Designing a minibinder against a VacJ family lipoprotein

This site on a gammaproteobacterial VacJ family lipoprotein mixes exposed nonpolar side chains with many charged ones, mostly acidic. A binder has to cover the greasy patches without burying charges that lack a partner. No binder described here has been made or assayed, and all structures and binding outcomes are computed.

Target sequence: MNNARGSWRGWVATLVVSVVLAGCATTNGPSDERDPLERYNRTVFRFNDVLDRNLFKPVAQGYRRYLPTPFNIAISNFFANLGDVGVAANNLLQLKVVNAASDVGRIAINSTLGVGGLFDVGSRFGLRKHEEDFGQTLGYWGVPAGPYLVLPLFGPSTVRDTPGRVVDGYLDPVVYVDGDIERIGLVGLRLLDYRADLLSTEETLDEIALDRYIAIKNAFLDRREFLVYDGNPPPDEDLIRELESLE

Starting binder: MTREERYKEILKFMYREGREAMANLRRRRRYTPSDDRDYFIFLILIEILKQNPEEFDKIADELRKLLRIFER

Structure prediction before any mutation:
Amino acid sequence: MNNARGSWRGWVATLVVSVVLAGCATTNGPSDERDPLERYNRTVFRFNDVLDRNLFKPVAQGYRRYLPTPFNIAISNFFANLGDVGVAANNLLQLKVVNAASDVGRIAINSTLGVGGLFDVGSRFGLRKHEEDFGQTLGYWGVPAGPYLVLPLFGPSTVRDTPGRVVDGYLDPVVYVDGDIERIGLVGLRLLDYRADLLSTEETLDEIALDRYIAIKNAFLDRREFLVYDGNPPPDEDLIRELESLE
Amino acid sequence: MTREERYKEILKFMYREGREAMANLRRRRRYTPSDDRDYFIFLILIEILKQNPEEFDKIADELRKLLRIFER
């Protein structure tokens, strides 16, 4: 009896040590200081992945399959026009008044000549489109991104950008639509349209990536810094060091 | 120079070119929000090839396509 229990304790200890060593081996080098919550984030990432594979992806595939391309473009333009309200507000909050004027002009033209936003006429008039959100506004005024944070359902974010999503929600015209069913329907359609746009790219990524979590995290954080600096960020020193270390 | 070392140098070059091209594109009238999405995809592909450089040939055309989009 004691031999079986002694052997079992040895096997459990070996298993525990093996799991700990495997965990350490999957993080190449020191922990990413931007990601102190990696264990939590990977768990939420897996949850989002399971939900996506079993619900969001199949629905988006049906949406793209049964809705002709001109209608997909029109729906994307409609939501982009609604999103320009928040973009204009965030440009004003950053004191970028010329950009905000362009954003307001785009809203006016696309809502009228663009038939409620279905057509992007503003770009044809040379009104530049911008990408702004409140997380970028906070970063513009010096708030650092803080830790990487994966949100359930919403995906990659940071501690700075998460409350920024809440503020951007108040800037979103969809939130003010009367009727709960209508509002939920519009939010759902926007999310569906966004997810459908990613289908072709996702297939390529899924075949090749060894660690999708790390790839998406690093790309997201690089892109967020790029946006905060309006396209002129400092070089990504972590990526440059990594590429140079392979020499 | 090994094949992996050559791919690493090409990847470093493509990253720098893509970032500079995208920064310039954002200042132009042709810039669209899909270009920011394409830039995110470009960064993801760079990160994937950093993990697995042996697969460079499989997505090299996609990276070059994205670079041409940014350089328009």

The binder has 72 residues in three helices. Higher residue numbers belong to the target, and lower ones to the binder unless stated otherwise. Binder helix 1 runs from the target's acidic C-terminal end toward Phe226, while helix 2 lies across target Leu205, Ala219 and Arg223. Each candidate is compared with the parent sequence, meaning the best design so far.

1. Leu11→Glu/Lys12→Asn/Leu43→Gln/Ile44→Leu ranks far worse, and no reliable complex emerges. In the parent, Leu11 and Lys12 rest on target Leu243, Lys12 pairs with Glu244 and Glu247, and Leu43 and Ile44 flank Ala219. Putting polar groups at two nonpolar contacts while removing salt bridges is a plausible cause.

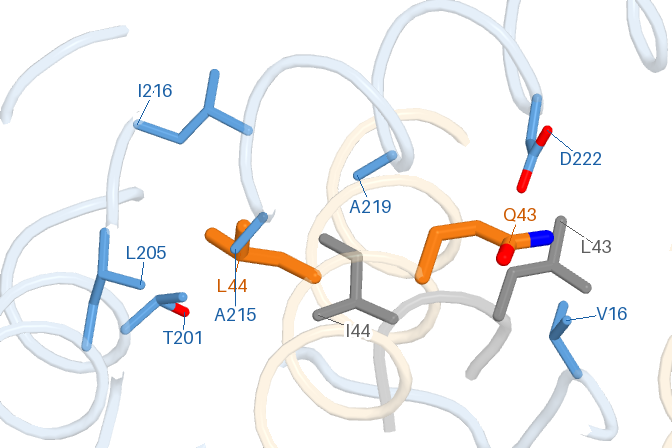
Ile44→Leu and Leu43→Gln near target Leu205, Ala219 and Asp222, with old side chains gray, new ones orange and target residues blue. Here and below, any dashes link polar atoms that lie close in one sampled model; only those that persist from model to model count as bonds in the text.

2. Lys12→Asn/Leu43→Asp/Lys50→Arg/Gln51→Lys makes predicted binding much weaker and leaves the placement uncertain. Aspartate at 43 would put a negative charge beside target Asp222, where leucine offers a nonpolar surface. The edits also disturb Gln51, which hydrogen-bonds to the backbone of Leu210 and Asp211, and Lys50, which lies against Leu239 and Glu242.

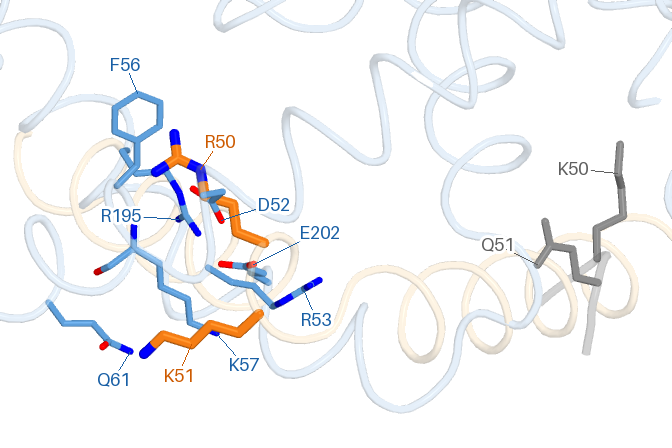
Gln51→Lys and Lys50→Arg, laid onto the parent's pose, with target Asp52, Arg53, Phe56 and Glu202.

3. Lys12→Ile/Ile41→Phe/Glu47→Gln is predicted to be neutral and is not carried forward. Ile12 keeps the contact with target Leu243 but gives up the salt bridges, while Phe41 reaches Leu205 as well as Thr201. Gln47 preserves the hydrogen bond to Asn218, so that bond appears not to need a charge. Gains and losses may be cancelling.

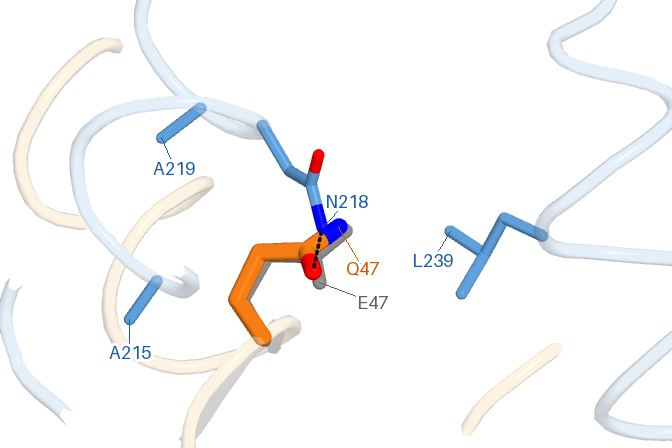
Glu47→Gln beside target Ala215, Asn218 and Ala219.

4. Glu5→Gln/Glu47→Lys/Lys50→Ser gives a much poorer predicted binder, in a different pose. Lys47 leaves target Ala215 and Asn218 for a salt bridge with Asp222 and comes near the like charge of target Arg34. Ser50 meets Leu243 instead of Leu239 and Glu242, while position 5 stays peripheral. The new ion pair apparently cannot make up for the original arrangement.

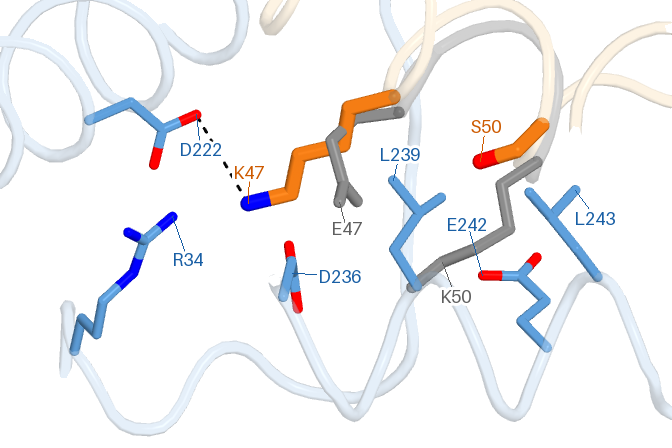
Glu47→Lys and Lys50→Ser, with the old binder laid onto the new pose, near target Arg34, Asp222 and Leu243.

5. Tyr15→Ser/Met22→Glu/Arg37→Pro is predicted to be strongly deleterious, with no dependable binding mode. Serine is probably too short to replace the tyrosine that hydrogen-bonds to target Asp222 and covers Leu239. Glutamate brings charge to the methionine's contact with Phe226. Proline removes the salt bridge to Asp197 and may also distort helix 2.

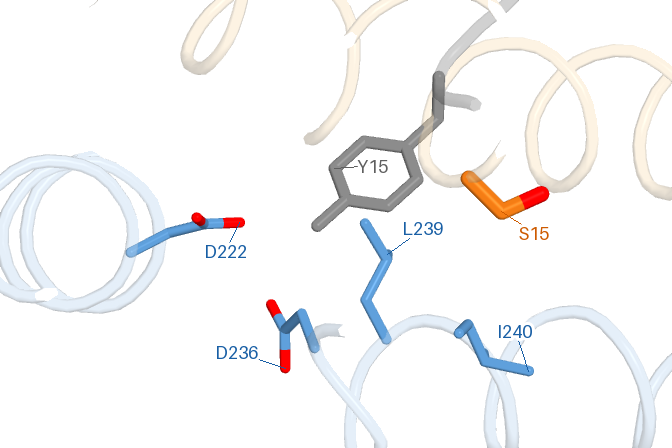
Tyr15→Ser, laid onto the parent's pose, near target Asp222, Leu239 and Ile240.

6. Arg28→Tyr/Arg29→Ile/Asp36→Asn/Phe40→Gly ranks much worse and fails to dock convincingly. The two arginines only graze the target, and Asp36 sits near the like charge of Glu131. Phe40, however, fits against Ala219, Phe220 and Arg223. Its loss is the likeliest cause, since glycine leaves that space empty and favors helices poorly.

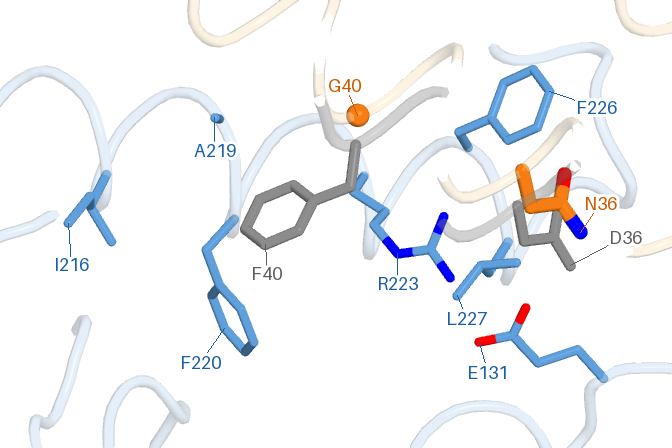
Asp36→Asn and Phe40→Gly near target Glu131, Ala219, Phe220 and Arg223.

7. Lys8→Arg/Tyr15→Phe/Phe40→Leu/Asn52→Ser is predicted to bind more weakly. Arg8 lets go of the target's C-terminal end, and Phe15 lacks the hydroxyl that bonds to Asp222. Leu40 still meets Ala219 and Arg223 but misses Phe220, and Ser52 only brushes Leu210. Fairly conservative edits thus thin the interface all along its length.

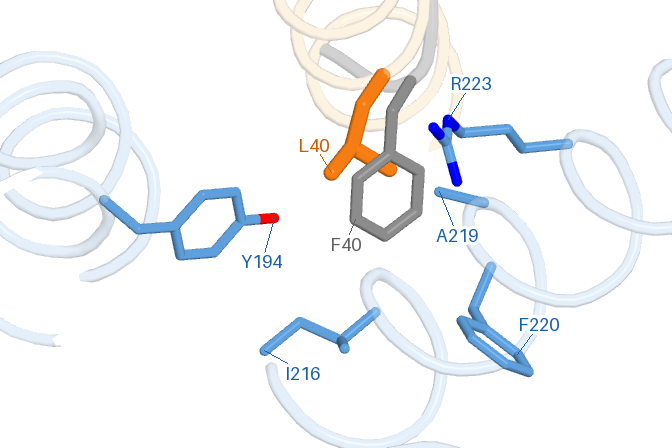
Phe40→Leu beside target Ala219, Phe220 and Arg223.

8. With Arg26→Glu/Asp36→Tyr/Tyr39→Met/Gln51→Asn, predicted binding is far weaker and the complex is poorly defined. Arg26 and Tyr39 both lean on target Phe226 in the parent, and glutamate at 26 would bring an acid into an already acidic region. Asparagine may be too short to keep Gln51's backbone hydrogen bonds.

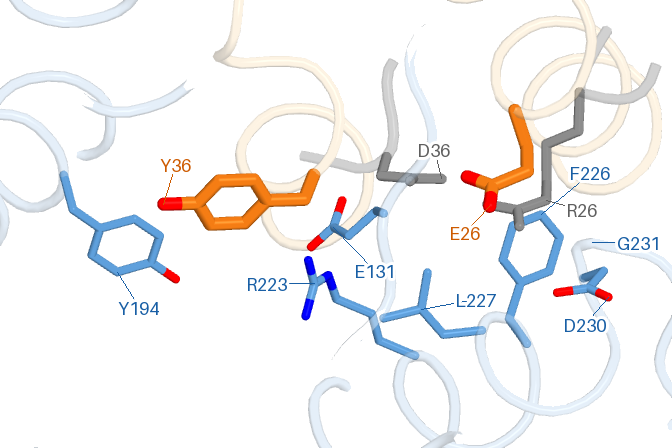
Arg26→Glu and Asp36→Tyr near target Glu131, Arg223, Phe226 and Asp230.

9. Ile10→Leu/Phe42→Tyr/Phe70→Tyr ranks far worse. None of these positions holds a steady target contact before or after, so direct contacts do not explain the result. The pose shifts, however, separating Tyr15 from target Asp222 and Met22 from Phe226. Altered packing among the binder's own helices may be responsible.

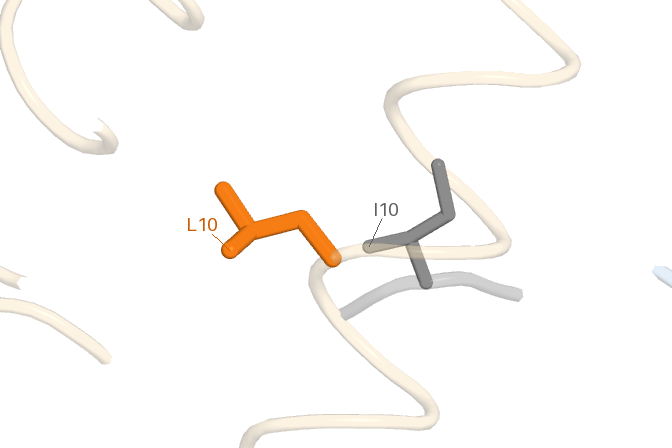
Ile10→Leu, with no target residue close enough to be drawn.

10. Arg19→Val/Tyr39→Phe/Ile41→Gln/Gln51→Leu is a considerably poorer predicted binder. Positions 19 and 39 still touch target Phe226, and Gln41 adds hydrogen bonds to Thr201 and the Asp197 backbone. But Val19 no longer reaches Pro233 or Pro234, and Leu51 trades its backbone hydrogen bonds for contact with Ile214. Tyr15 also loses its bond to Asp222. These losses seem to outweigh the gains.

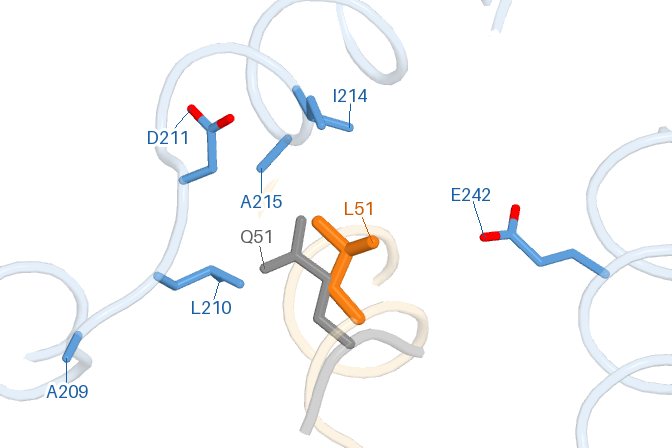
Gln51→Leu near target Leu210, Asp211 and Ile214.

11. Lys12→Leu/Leu43→Met/Gln51→Leu is predicted to bind much more weakly, with no settled pose. Leucine can form neither Lys12's salt bridges nor Gln51's side-chain hydrogen bonds, and flexible methionine may fit differently over target Ala219. Since candidate 3 tolerates a nonpolar residue at 12, suspicion falls more on positions 43 and 51.

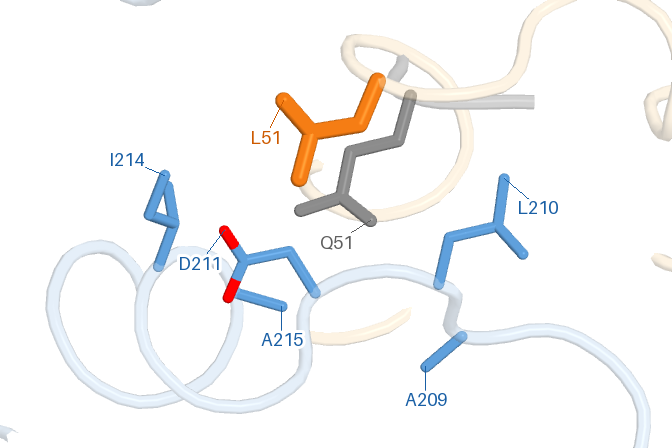
Gln51→Leu beside target Ala209, Leu210 and Asp211.

12. Glu5→Lys/Lys12→Phe/Phe40→Tyr/Glu47→Met is predicted to be highly deleterious, and the binder finds no clear position. Methionine gives up the polar group that bonds to target Asn218, and Phe12 cannot pair with the terminal glutamates. Tyrosine adds a hydroxyl near Ala219 and Phe220, where it may lack room or a partner.

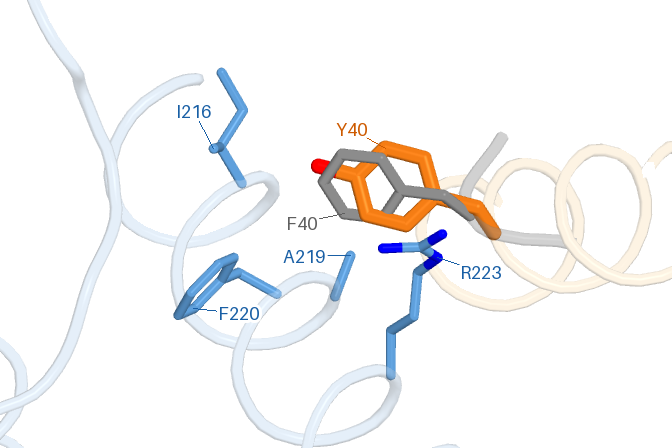
Phe40→Tyr near target Ile216, Ala219, Phe220 and Arg223.

13. Lys8→Phe/Ile41→Ala/Leu43→Gln ranks much worse, again without a trustworthy complex. Lys8 normally lies along target Leu243, Leu246 and Glu247, and Ile41 covers Thr201, which alanine would struggle to reach. Every replacement of Leu43 so far accompanies a lost pose, suggesting that leucine's shape matters, although it is never edited alone.

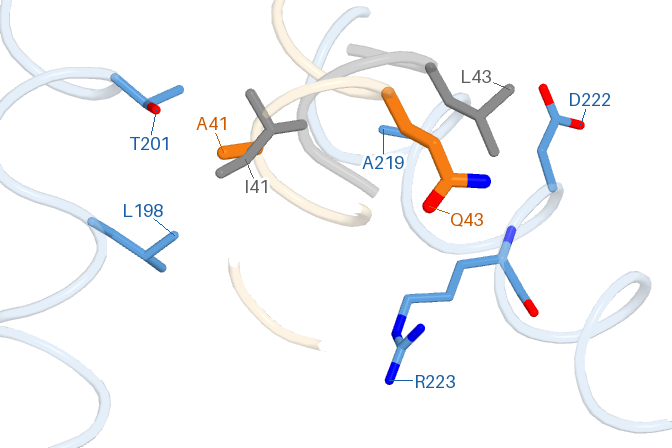
Leu43→Gln and Ile41→Ala near target Thr201, Ala219, Asp222 and Arg223.

14. Predicted binding is much weaker for Lys8→Asn/Arg28→Gln/Pro33→Trp/Glu47→Trp. Trp47 spreads from target Ala215 to Leu243 but loses the hydrogen bond to Asn218. Asn8 and Gln28 make no lasting contact, and Trp33 meets Lys129 just as proline does. A broader contact surface does not guarantee a better fit.

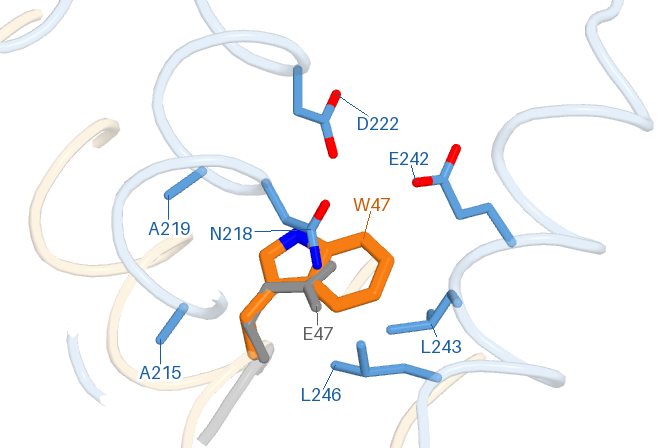
Glu47→Trp among target Ala215, Asn218, Glu242 and Leu243.

15. Arg29→Gly/Arg37→Lys/Leu66→Phe ranks about level with the parent, which is retained. Lys37 exchanges the salt bridge to target Asp197 for contact with Leu198. Gly29 is peripheral and Phe66 stays off the interface. Meanwhile the unedited Arg26 gains a salt bridge to Glu132 and a hydrogen bond to the Glu131 backbone, perhaps offsetting the loss.

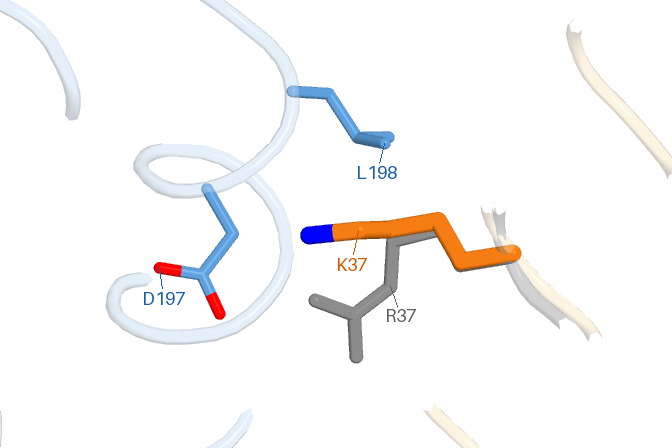
Arg37→Lys beside target Asp197 and Leu198.

16. Ala23→Ser/Arg29→Gly/Lys58→Arg is predicted to bind more tightly and becomes the parent sequence. Ser23 gives up alanine's contact with target Phe226, but its hydroxyl bonds to the Gly231 backbone. Arg58, like the lysine, only skims Ile208. Arg26 gains the same bonds as in candidate 15, hinting that the shared Gly29 lets this region resettle. Here Arg37 is also intact, so serine cannot take sole credit.

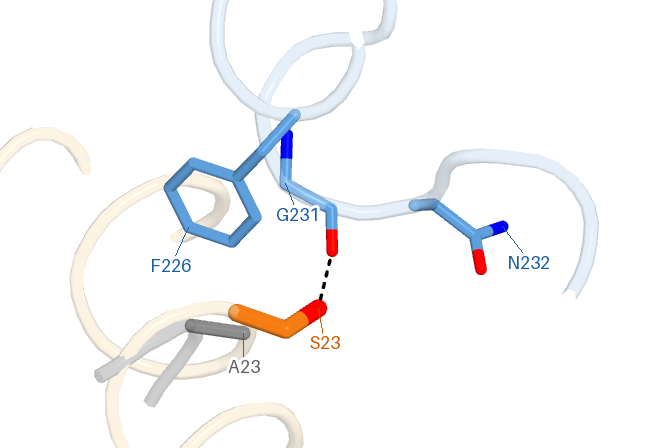
Ala23→Ser near target Phe226, Gly231 and Asn232.

17. Arg19→Met/Asp36→Thr/Ile41→Val/Glu47→Ala ranks far below the new parent and yields no credible pose. In that parent, Arg19 hydrogen-bonds to the target's Pro233 backbone, Asp36 forms a salt bridge with Arg223, and Glu47 bonds to Asn218. The replacements probably forfeit these polar links, while valine shortens the side chain over Thr201.

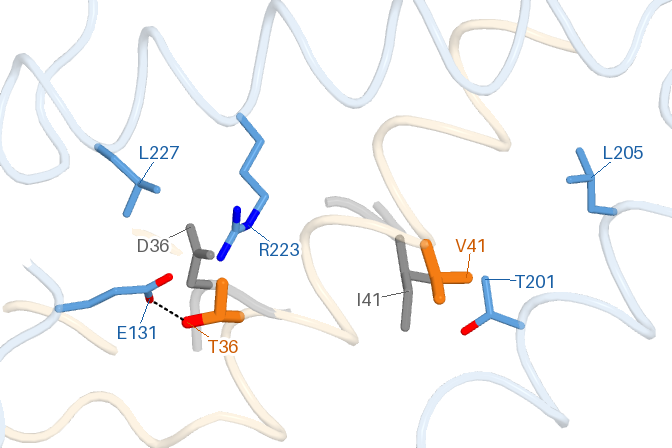
Asp36→Thr and Ile41→Val near target Glu131, Thr201 and Arg223.

18. Arg26→Trp/Arg27→Glu/Glu47→Gln/Leu49→Ala is a better predicted binder and is carried forward. Trp26 surrenders arginine's salt bridges to target Glu132 and Asp230, but also removes a like charge near Lys96. Its ring lies against Glu131, Leu227, Asp230 and Gly231, with a hydrogen bond to the Asp230 backbone. Glu27 bonds to Arg128 through its own backbone, Gln47 keeps the Asn218 bond, and Ala49 is off the interface. Ser23 now bonds to Asn232, and Gly29 to the Lys129 backbone. A better fit around these loops is plausible, but no edit is isolated.

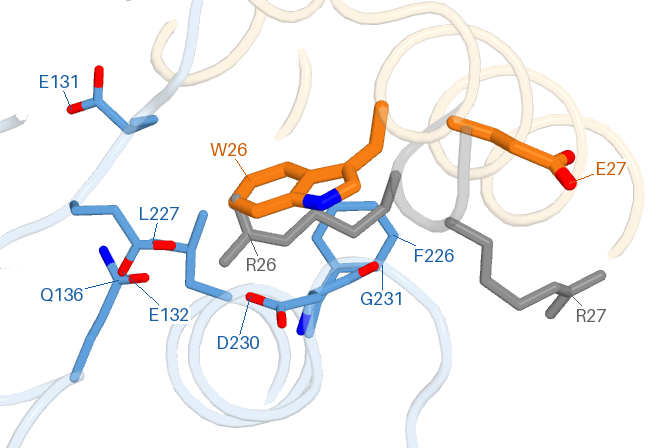
Arg26→Trp and Arg27→Glu near target Glu131, Leu227, Asp230 and Gly231.

Candidate 18 is the best design overall, ranking above the start with a confidently predicted interface. It carries Ala23→Ser/Arg26→Trp/Arg27→Glu/Arg29→Gly/Glu47→Gln/Leu49→Ala/Lys58→Arg.

Final binder: MTREERYKEILKFMYREGREAMSNLWERGRYTPSDDRDYFIFLILIQIAKQNPEEFDRIADELRKLLRIFER

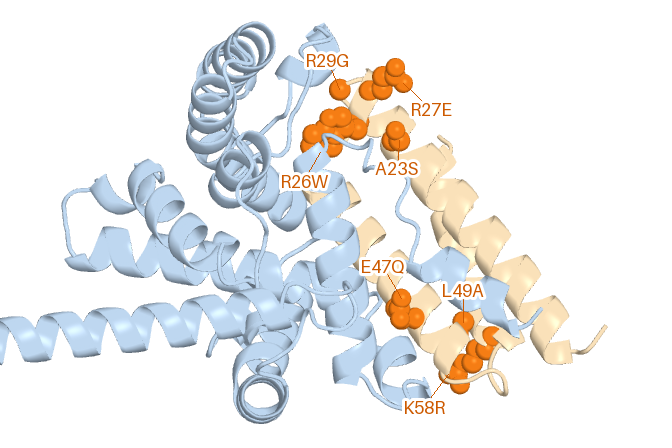
The final complex, with the target pale blue, the binder pale orange and side chains that differ from the start as orange spheres.

The predictions favor a nonpolar center on binder helix 2: Phe40 against target Phe220, Leu43 and Ile44 around Ala219, and Ile48 on Leu205 and Ile208. Position 41 appears to suit a sizable hydrophobic residue, isoleucine or phenylalanine. On helix 1, Lys8 and Leu11 cover target Leu243, while Met22 joins Tyr39 of helix 2 on Phe226.

Around this center, the favored designs place hydrogen-bonding side chains precisely: Tyr15 at target Asp222, glutamine or glutamate at 47 for Asn218, and Gln51 at the Leu210 and Asp211 backbone. Salt bridges line the rim, from binder Lys12, Asp36, Arg37, Lys50 and Arg58, though those at 12 and 37 can be lost in neutral candidates. The predicted gains come with Ser23, Trp26, Glu27 and Gly29 facing the target's loops.

The predictions argue against shrinking Phe40 or adding a hydroxyl to it, replacing Leu43, putting nonpolar or positive side chains at 47 or 51, and assuming that residues away from the interface are free to change. Because every candidate combines several edits, these preferences remain inferences.